Target, the GAK system XXXCH domain-containing protein from Desulfonatronovibrio: MDFKTLKSELEKVYANISQQIDNNSMPEVQSLQEFTRLSRMMPMLAEDEWIGEAEDFAHLATQLLQAAKKNDFKTVVQLADSLDDAQRFCHKTFR

Starting nanobody, numbered sequentially along the chain: DVQLVESGGGLVQPGGSLRLSCAASESSIQYYAMAWYRQGPGEQRELVAVIYIRESTKYADSVKGRFTISRDNAKNMVYLLMSNLRPEDTAVYYCNRYDGDPWGQGTQVTVSS

This is the structural model for those sequences.
């Protein structure tokens, strides 16, 4: 999978997750599993200059899945807030 | 939202050292990459250092080898250790989430020749 395709798939899956959270609903575990799977591919495609951002993104996705499995909605909201910051970086850097 | 307060600035001679602190409240910093920025007189804000969630770091070329960013998630603190300070390091220093809006009060660092 190339980076353009990965970015597009991540945006689609995250949009659903983010909307669930904004509606005060716990995202479905299956959606979070797919988001985590895709996010862990980011470090594999990263250049040295942005590997830190890619590794953080993958780590946040993993933490989001784990918080949701524990029914910890407060942590889910905070992780989504951080992922929103990380998503803005992606848009600025990779158009 | 994470609330951040910078401290530890002051007047120092060239070649001196300072340690800046950033105290976070309201929310844990453990889920954010954190950064220090600075703005000198009549200058634009610039990124100084980043510490990622996984604790790797990135520095502006102008401060490499002289500045060290660190974090203590248990204390909800971010630090900037500044060594071998130069007059051009004079600025207001701000702590914030990486790629966030860093506009708190900041802490003034003045390196006087």

The site was mostly helical and strongly acidic. The nanobody's CDR2 faced target Glu53, Asp56, His59 and Leu60, CDR1 lay along target Thr75 to Ser82, and CDR3 reached target Glu53, Asp81 and Asp85. All structures and outcomes here were computed, not measured. Each round mutated the best nanobody so far, called the reference.

## Round 1

Tyr52→Phe/Lys58→Arg/Gly100→Arg ranked better and became the reference. In CDR2, Phe52 kept its packing on target Gly52, Glu53 and Asp56 but lost the hydrogen bond to Glu53. Arg58 retained the Glu53 salt bridge and added a hydrogen bond to the target's Glu49 backbone. In CDR3, Arg100 made new salt bridges to target Asp81 and Asp85, displacing binder Arg97 from the latter. That charge pairing plausibly helped, despite target Arg88 nearby.

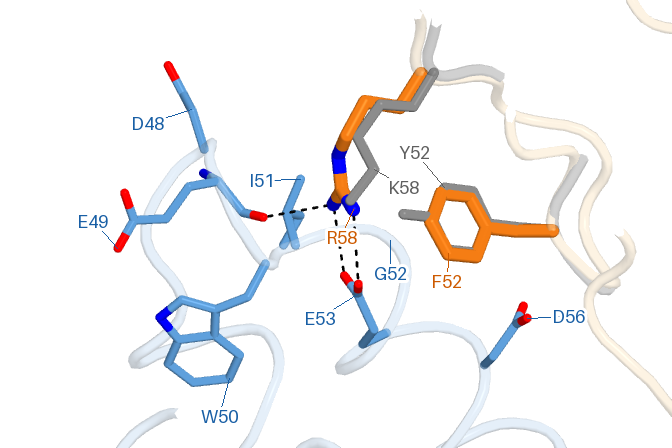
Tyr52→Phe/Lys58→Arg beside target Glu49, Glu53 and Asp56, with old side chains gray, new ones orange and target residues blue. Dashes in these pictures mark polar contacts in a single prediction; the text counts only contacts that most of the models share.

## Round 2

Phe52→Tyr/Arg58→Lys/Tyr98→Arg left the ranking about level, so the reference stayed. Tyr52 regained its bond to target Glu53, and Lys58 matched the arginine's contacts. Arg98 in CDR3 still touched target Phe89 but lost the tyrosine's packing and hydrogen bond with Glu53.

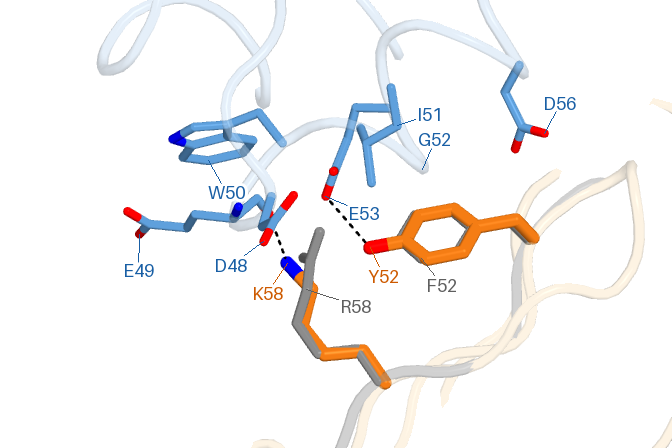
Phe52→Tyr/Arg58→Lys near target Glu49, Glu53 and Asp56.

## Round 3

Tyr32→Asp/Ile53→Val/Arg58→Tyr ranked worse. In CDR1, Asp32 hydrogen-bonded to target Ser82 but gave up Asp81, a neighbour it would be expected to repel. The shorter Val53 no longer reached target Leu60, and Tyr58 traded its bonds to target Glu49 and Glu53 for packing on Phe94.

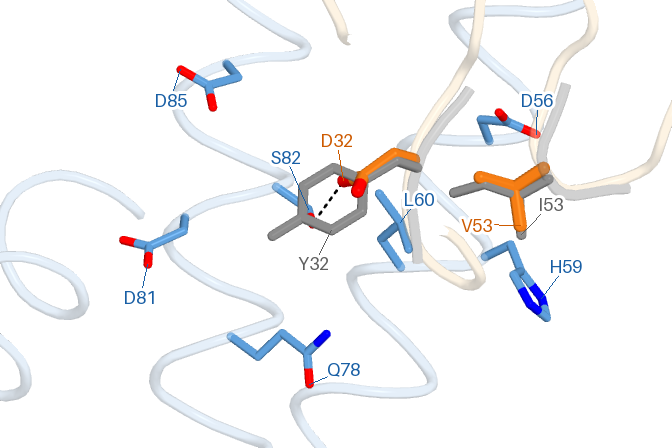
Ile53→Val/Tyr32→Asp with target Asp56, Leu60, Asp81 and Ser82.

## Round 4

Predicted binding weakened with Ala33→His/Ile53→Tyr/Tyr98→Asn. His33 found target Ala86, Tyr53 bonded to target His59, and Asn98 moved from target Glu53 and Phe89 to Asp85 and Arg88. Binder residues 53 and 54 both lost backbone hydrogen bonds to target Asp56, suggesting that the bulkier side chains had unseated CDR2.

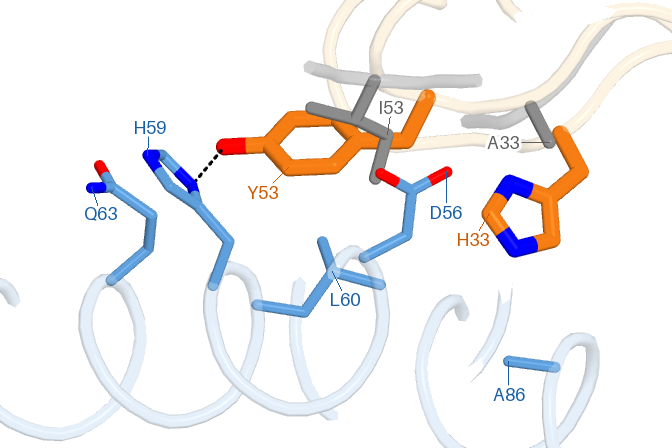
Ile53→Tyr/Ala33→His near target Asp56, His59 and Ala86.

## Round 5

Phe52→Leu/Arg54→Asn/Tyr98→Phe ranked far worse. Each mutation shed a target contact: Leu52 lost Asp56, Asn54 lost His59, and Phe98, lacking a hydroxyl, lost Glu53. The damage may have been cumulative.

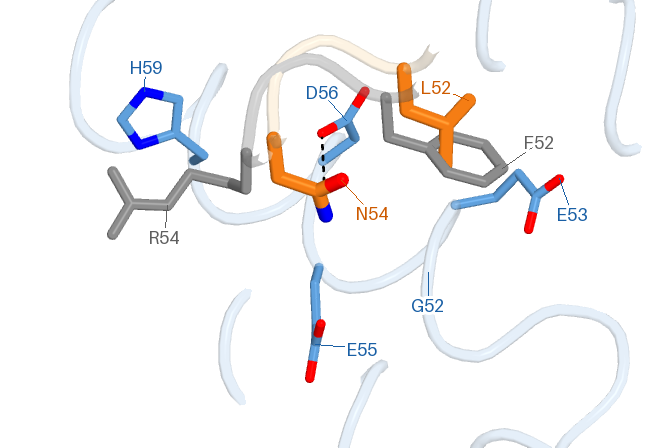
Phe52→Leu/Arg54→Asn facing target Glu53, Asp56 and His59.

## Round 6

With Phe52→Tyr/Arg54→Tyr/Arg58→Val, predicted binding was much weaker. Tyr54 shifted from target His59 onto Glu55 and Asp56, while Val58 made no lasting contact. Since Tyr52 had been tolerated in round 2, removing two positive charges from this acidic patch was the likelier cause.

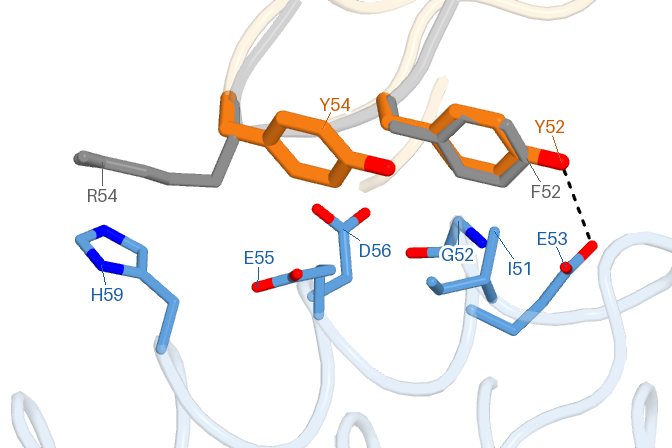
Phe52→Tyr/Arg54→Tyr alongside target Glu53, Glu55, Asp56 and His59.

## Round 7

Phe52→Tyr/Tyr98→Arg/Arg100→Ser ranked below the reference. Tyr52 again bonded to target Glu53, and Arg98 lay on target Ala86 and Phe89. Both had appeared in the neutral round 2, which pointed to Ser100. It lost the salt bridges to target Asp81 and Asp85, although binder Arg97 recovered the second.

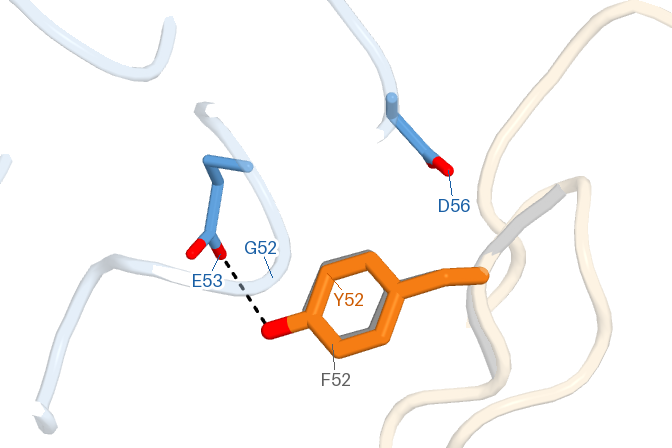
Phe52→Tyr against target Gly52, Glu53 and Asp56.

## Round 8

Tyr32→Met/Arg54→Gly/Arg100→Ser also ranked worse. Met32 only grazed target Ser82 and lost the hydrogen bond to Asp81. Gly54 kept its backbone bond to target Asp56 but had no side chain for His59, and Ser100 again forfeited both salt bridges.

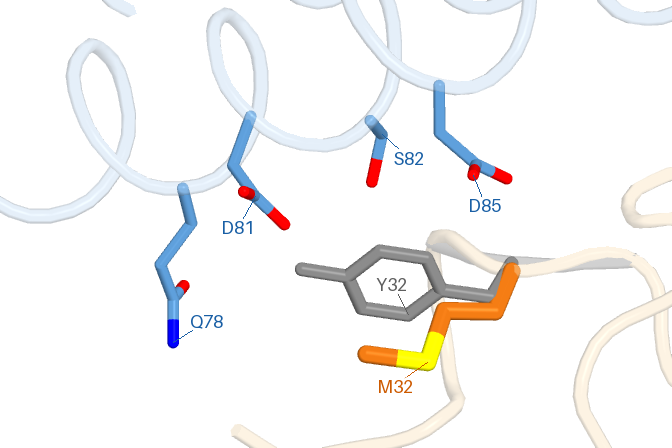
Tyr32→Met near target Asp81 and Ser82.

## Round 9

Tyr32→Ala/Tyr98→Gly/Arg100→Lys made predicted binding far weaker. Ala32 lost touch with the target, and Gly98 exchanged Glu53 and Phe89 for a backbone bond to Arg88. Lys100 paired with target Asp85 alone, whereas arginine's broader charged group had spanned Asp81 too.

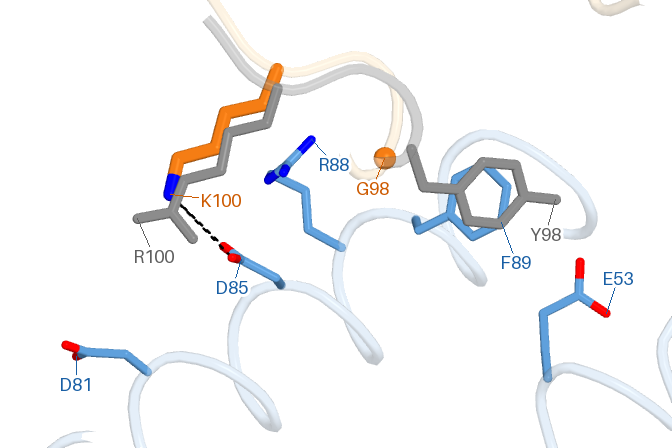
Arg100→Lys/Tyr98→Gly among target Glu53, Asp81, Asp85, Arg88 and Phe89.

## Round 10

The ranking was worse for Tyr31→Lys/Phe52→Leu/Tyr98→Lys. In CDR1, Lys31 held on to target Leu79 and Ser82 but not Thr75 or Gln78, which the ring had covered. Leu52 again missed target Asp56, and Lys98 touched Phe89 without pairing with Glu53.

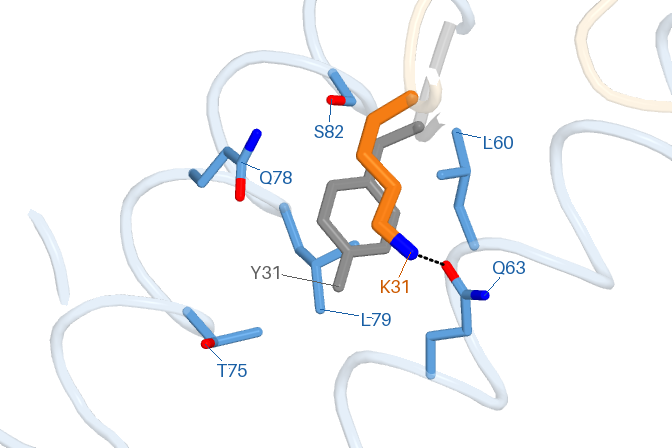
Tyr31→Lys beside target Thr75, Gln78, Leu79 and Ser82.

## Round 11

Met34→Phe/Arg54→Thr/Tyr98→Arg strengthened predicted binding and became the reference. Arg98 now formed a salt bridge with target Glu53, absent in rounds 2 and 7, while still packing on Phe89. Thr54 kept target Asp56 and His59 and added Glu55, so this position evidently needed no positive charge. Phe34 had no steady target contact, leaving any contribution indirect.

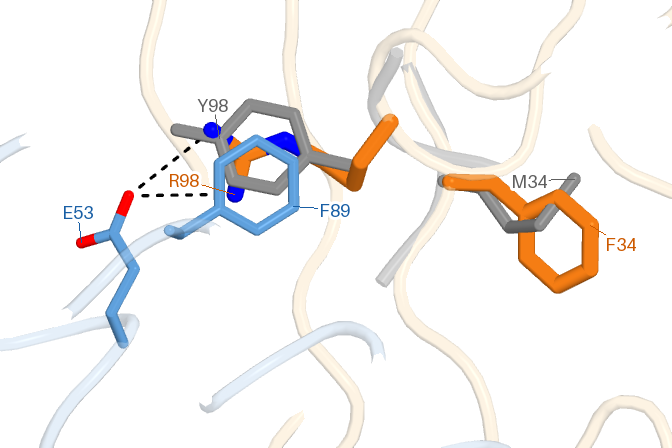
Tyr98→Arg/Met34→Phe with target Glu53 and Phe89.

## Round 12

Ile29→Val/Gln30→Glu/Glu55→Gly made no real difference to the ranking and was not kept. None of these binder positions steadily touched the target before or after. Binder Arg97 lost its salt bridges to target Asp81 and Asp85, hinting that they were dispensable.

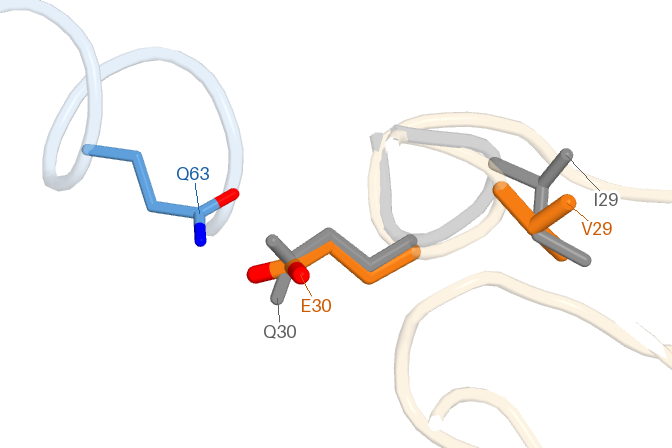
Gln30→Glu/Ile29→Val with target Gln63.

## Round 13

Ser28→Ile/Ile29→Val/Asp99→Asn ranked better and took over as the reference. Ile28 gave up a hydrogen bond to target Gln78, Val29 stayed off the interface, and Asn99 just brushed target Arg88. Elsewhere, binder Tyr32 gained a bond to target Gln78 and packing on Asp85, while binder Arg97 swapped its salt bridges for a backbone bond to Arg88. Removing a negative charge may have helped, but the contacts gave no clear explanation.

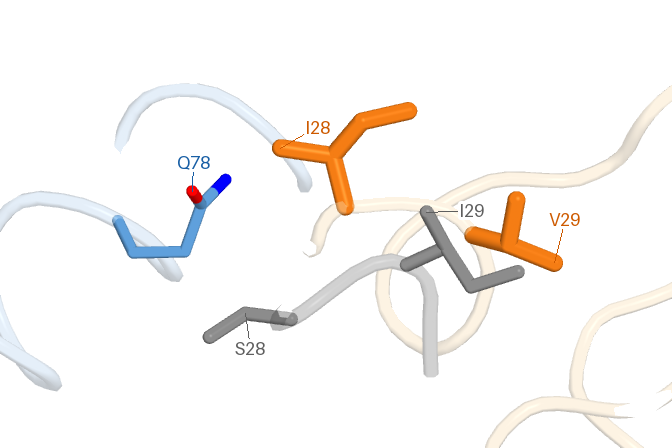
Ser28→Ile/Ile29→Val near target Gln78.

## Round 14

Predicted binding was weaker after Phe52→Leu/Arg98→Lys/Asn99→Leu. Leu52 retained only target Gly52, and Leu99 made no stable contact. Lys98 stayed on target Phe89 but lost the Glu53 salt bridge and the backbone bond to Arg88, so charge alone apparently could not replace arginine.

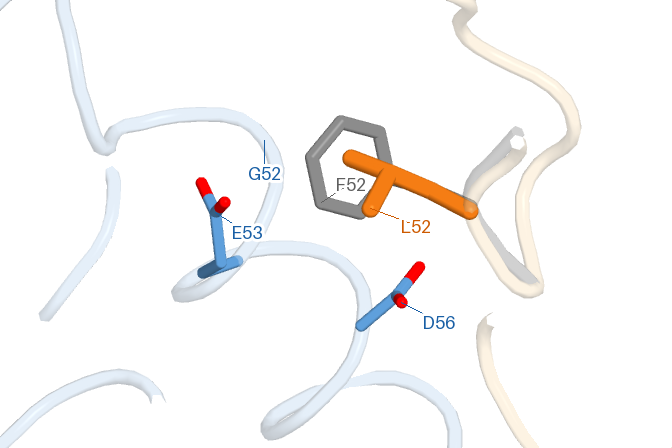
Phe52→Leu facing target Gly52, Glu53 and Asp56.

## Round 15

Phe34→Met/Phe52→Lys/Thr54→Leu ranked far worse. Lys52 gained a salt bridge to target Glu53 but left Asp56, and binder Arg58 lost its bond to target Glu49. Leu54 kept the threonine's contacts and Met34 made none. The new ion pair seemed a poor substitute for the ring, though reverting position 34 may also have mattered.

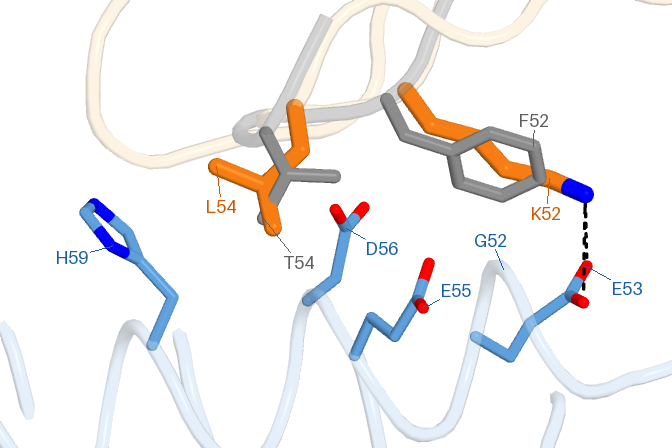
Thr54→Leu/Phe52→Lys beside target Glu53, Glu55, Asp56 and His59.

## Round 16

For Tyr32→Thr/Ser56→Gly/Arg58→Asn, the ranking was much worse. No reliable binding pose emerged, so the new contacts were unknown. Ser56 had barely met target Gly52, making the loss of Tyr32 and Arg58, which gripped separate parts of the site, the more plausible cause.

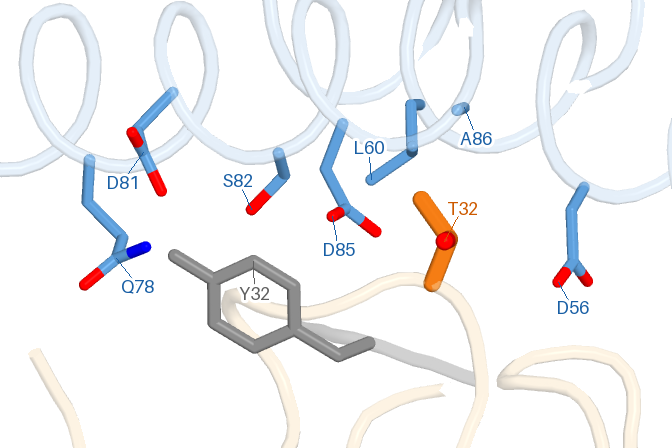
Tyr32→Thr laid onto the reference's pose, near target Gln78, Asp81, Ser82 and Asp85.

## Round 17

Phe52→Ala/Thr54→Ile/Arg98→Thr greatly weakened predicted binding. Ile54 preserved its contacts, but Ala52 only skimmed target Gly52 and Asp56, and Thr98 lost the salt bridge to target Glu53. That glutamate thus lost two partners at once, which probably explained much of the drop.

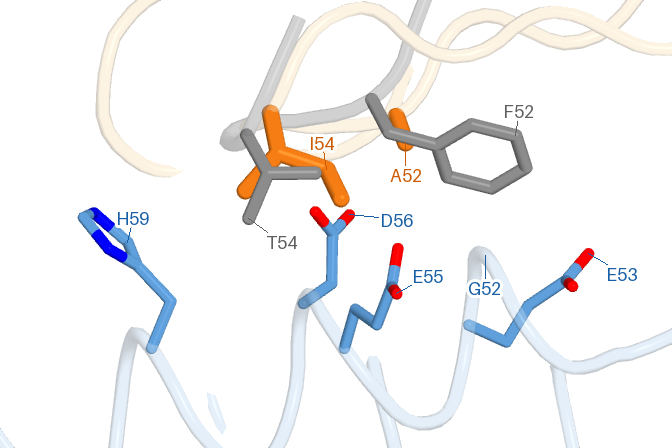
Thr54→Ile/Phe52→Ala with target Gly52, Glu53, Asp56 and His59.

## The final design

The best design came from round 13 and carried the mutations of rounds 1, 11 and 13. It ranked far better than the start, with a confidently predicted interface.

Final sequence: DVQLVESGGGLVQPGGSLRLSCAASESIVQYYAFAWYRQGPGEQRELVAVIFITESTRYADSVKGRFTISRDNAKNMVYLLMSNLRPEDTAVYYCNRRNRDPWGQGTQVTVSS

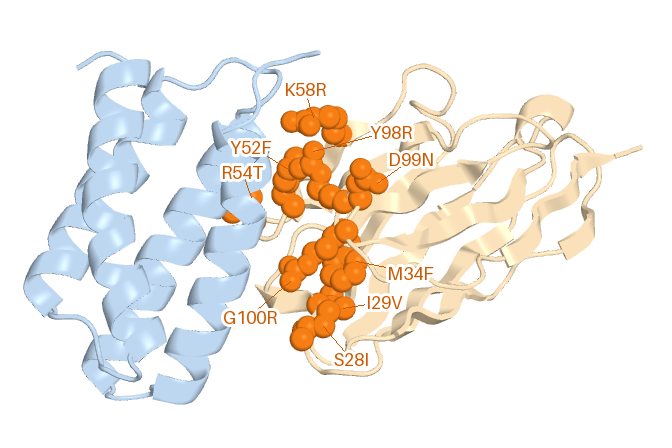
The final complex, with the target pale blue, the binder pale orange and side chains that differ from the start as orange spheres.

Because mutations always came in threes, individual preferences remained inferences. The predictions favored positive side chains that reached the target's acids: binder Arg58 and Arg98 at Glu53, and Arg100 across Asp81 and Asp85. Lysine appeared tolerable at 58, but designs with it at 98 or 100 ranked worse.

They also favored aromatic rings, with binder Tyr31 over target Gln78 and Leu79, Tyr32 hydrogen-bonded to Gln78 and Asp81, and Phe52 (or tyrosine) across Gly52, Glu53 and Asp56. Binder Ile53 suited target Leu60, and Thr54 sufficed against Glu55 and His59, with both backbones bonding to Asp56.

The changes to avoid, by these predictions, were non-aromatic residues at binder positions 31, 32 and 52, loss of the charge at 58 or 100, and bulk at 33 and 53 that might pull CDR2 away from target Asp56.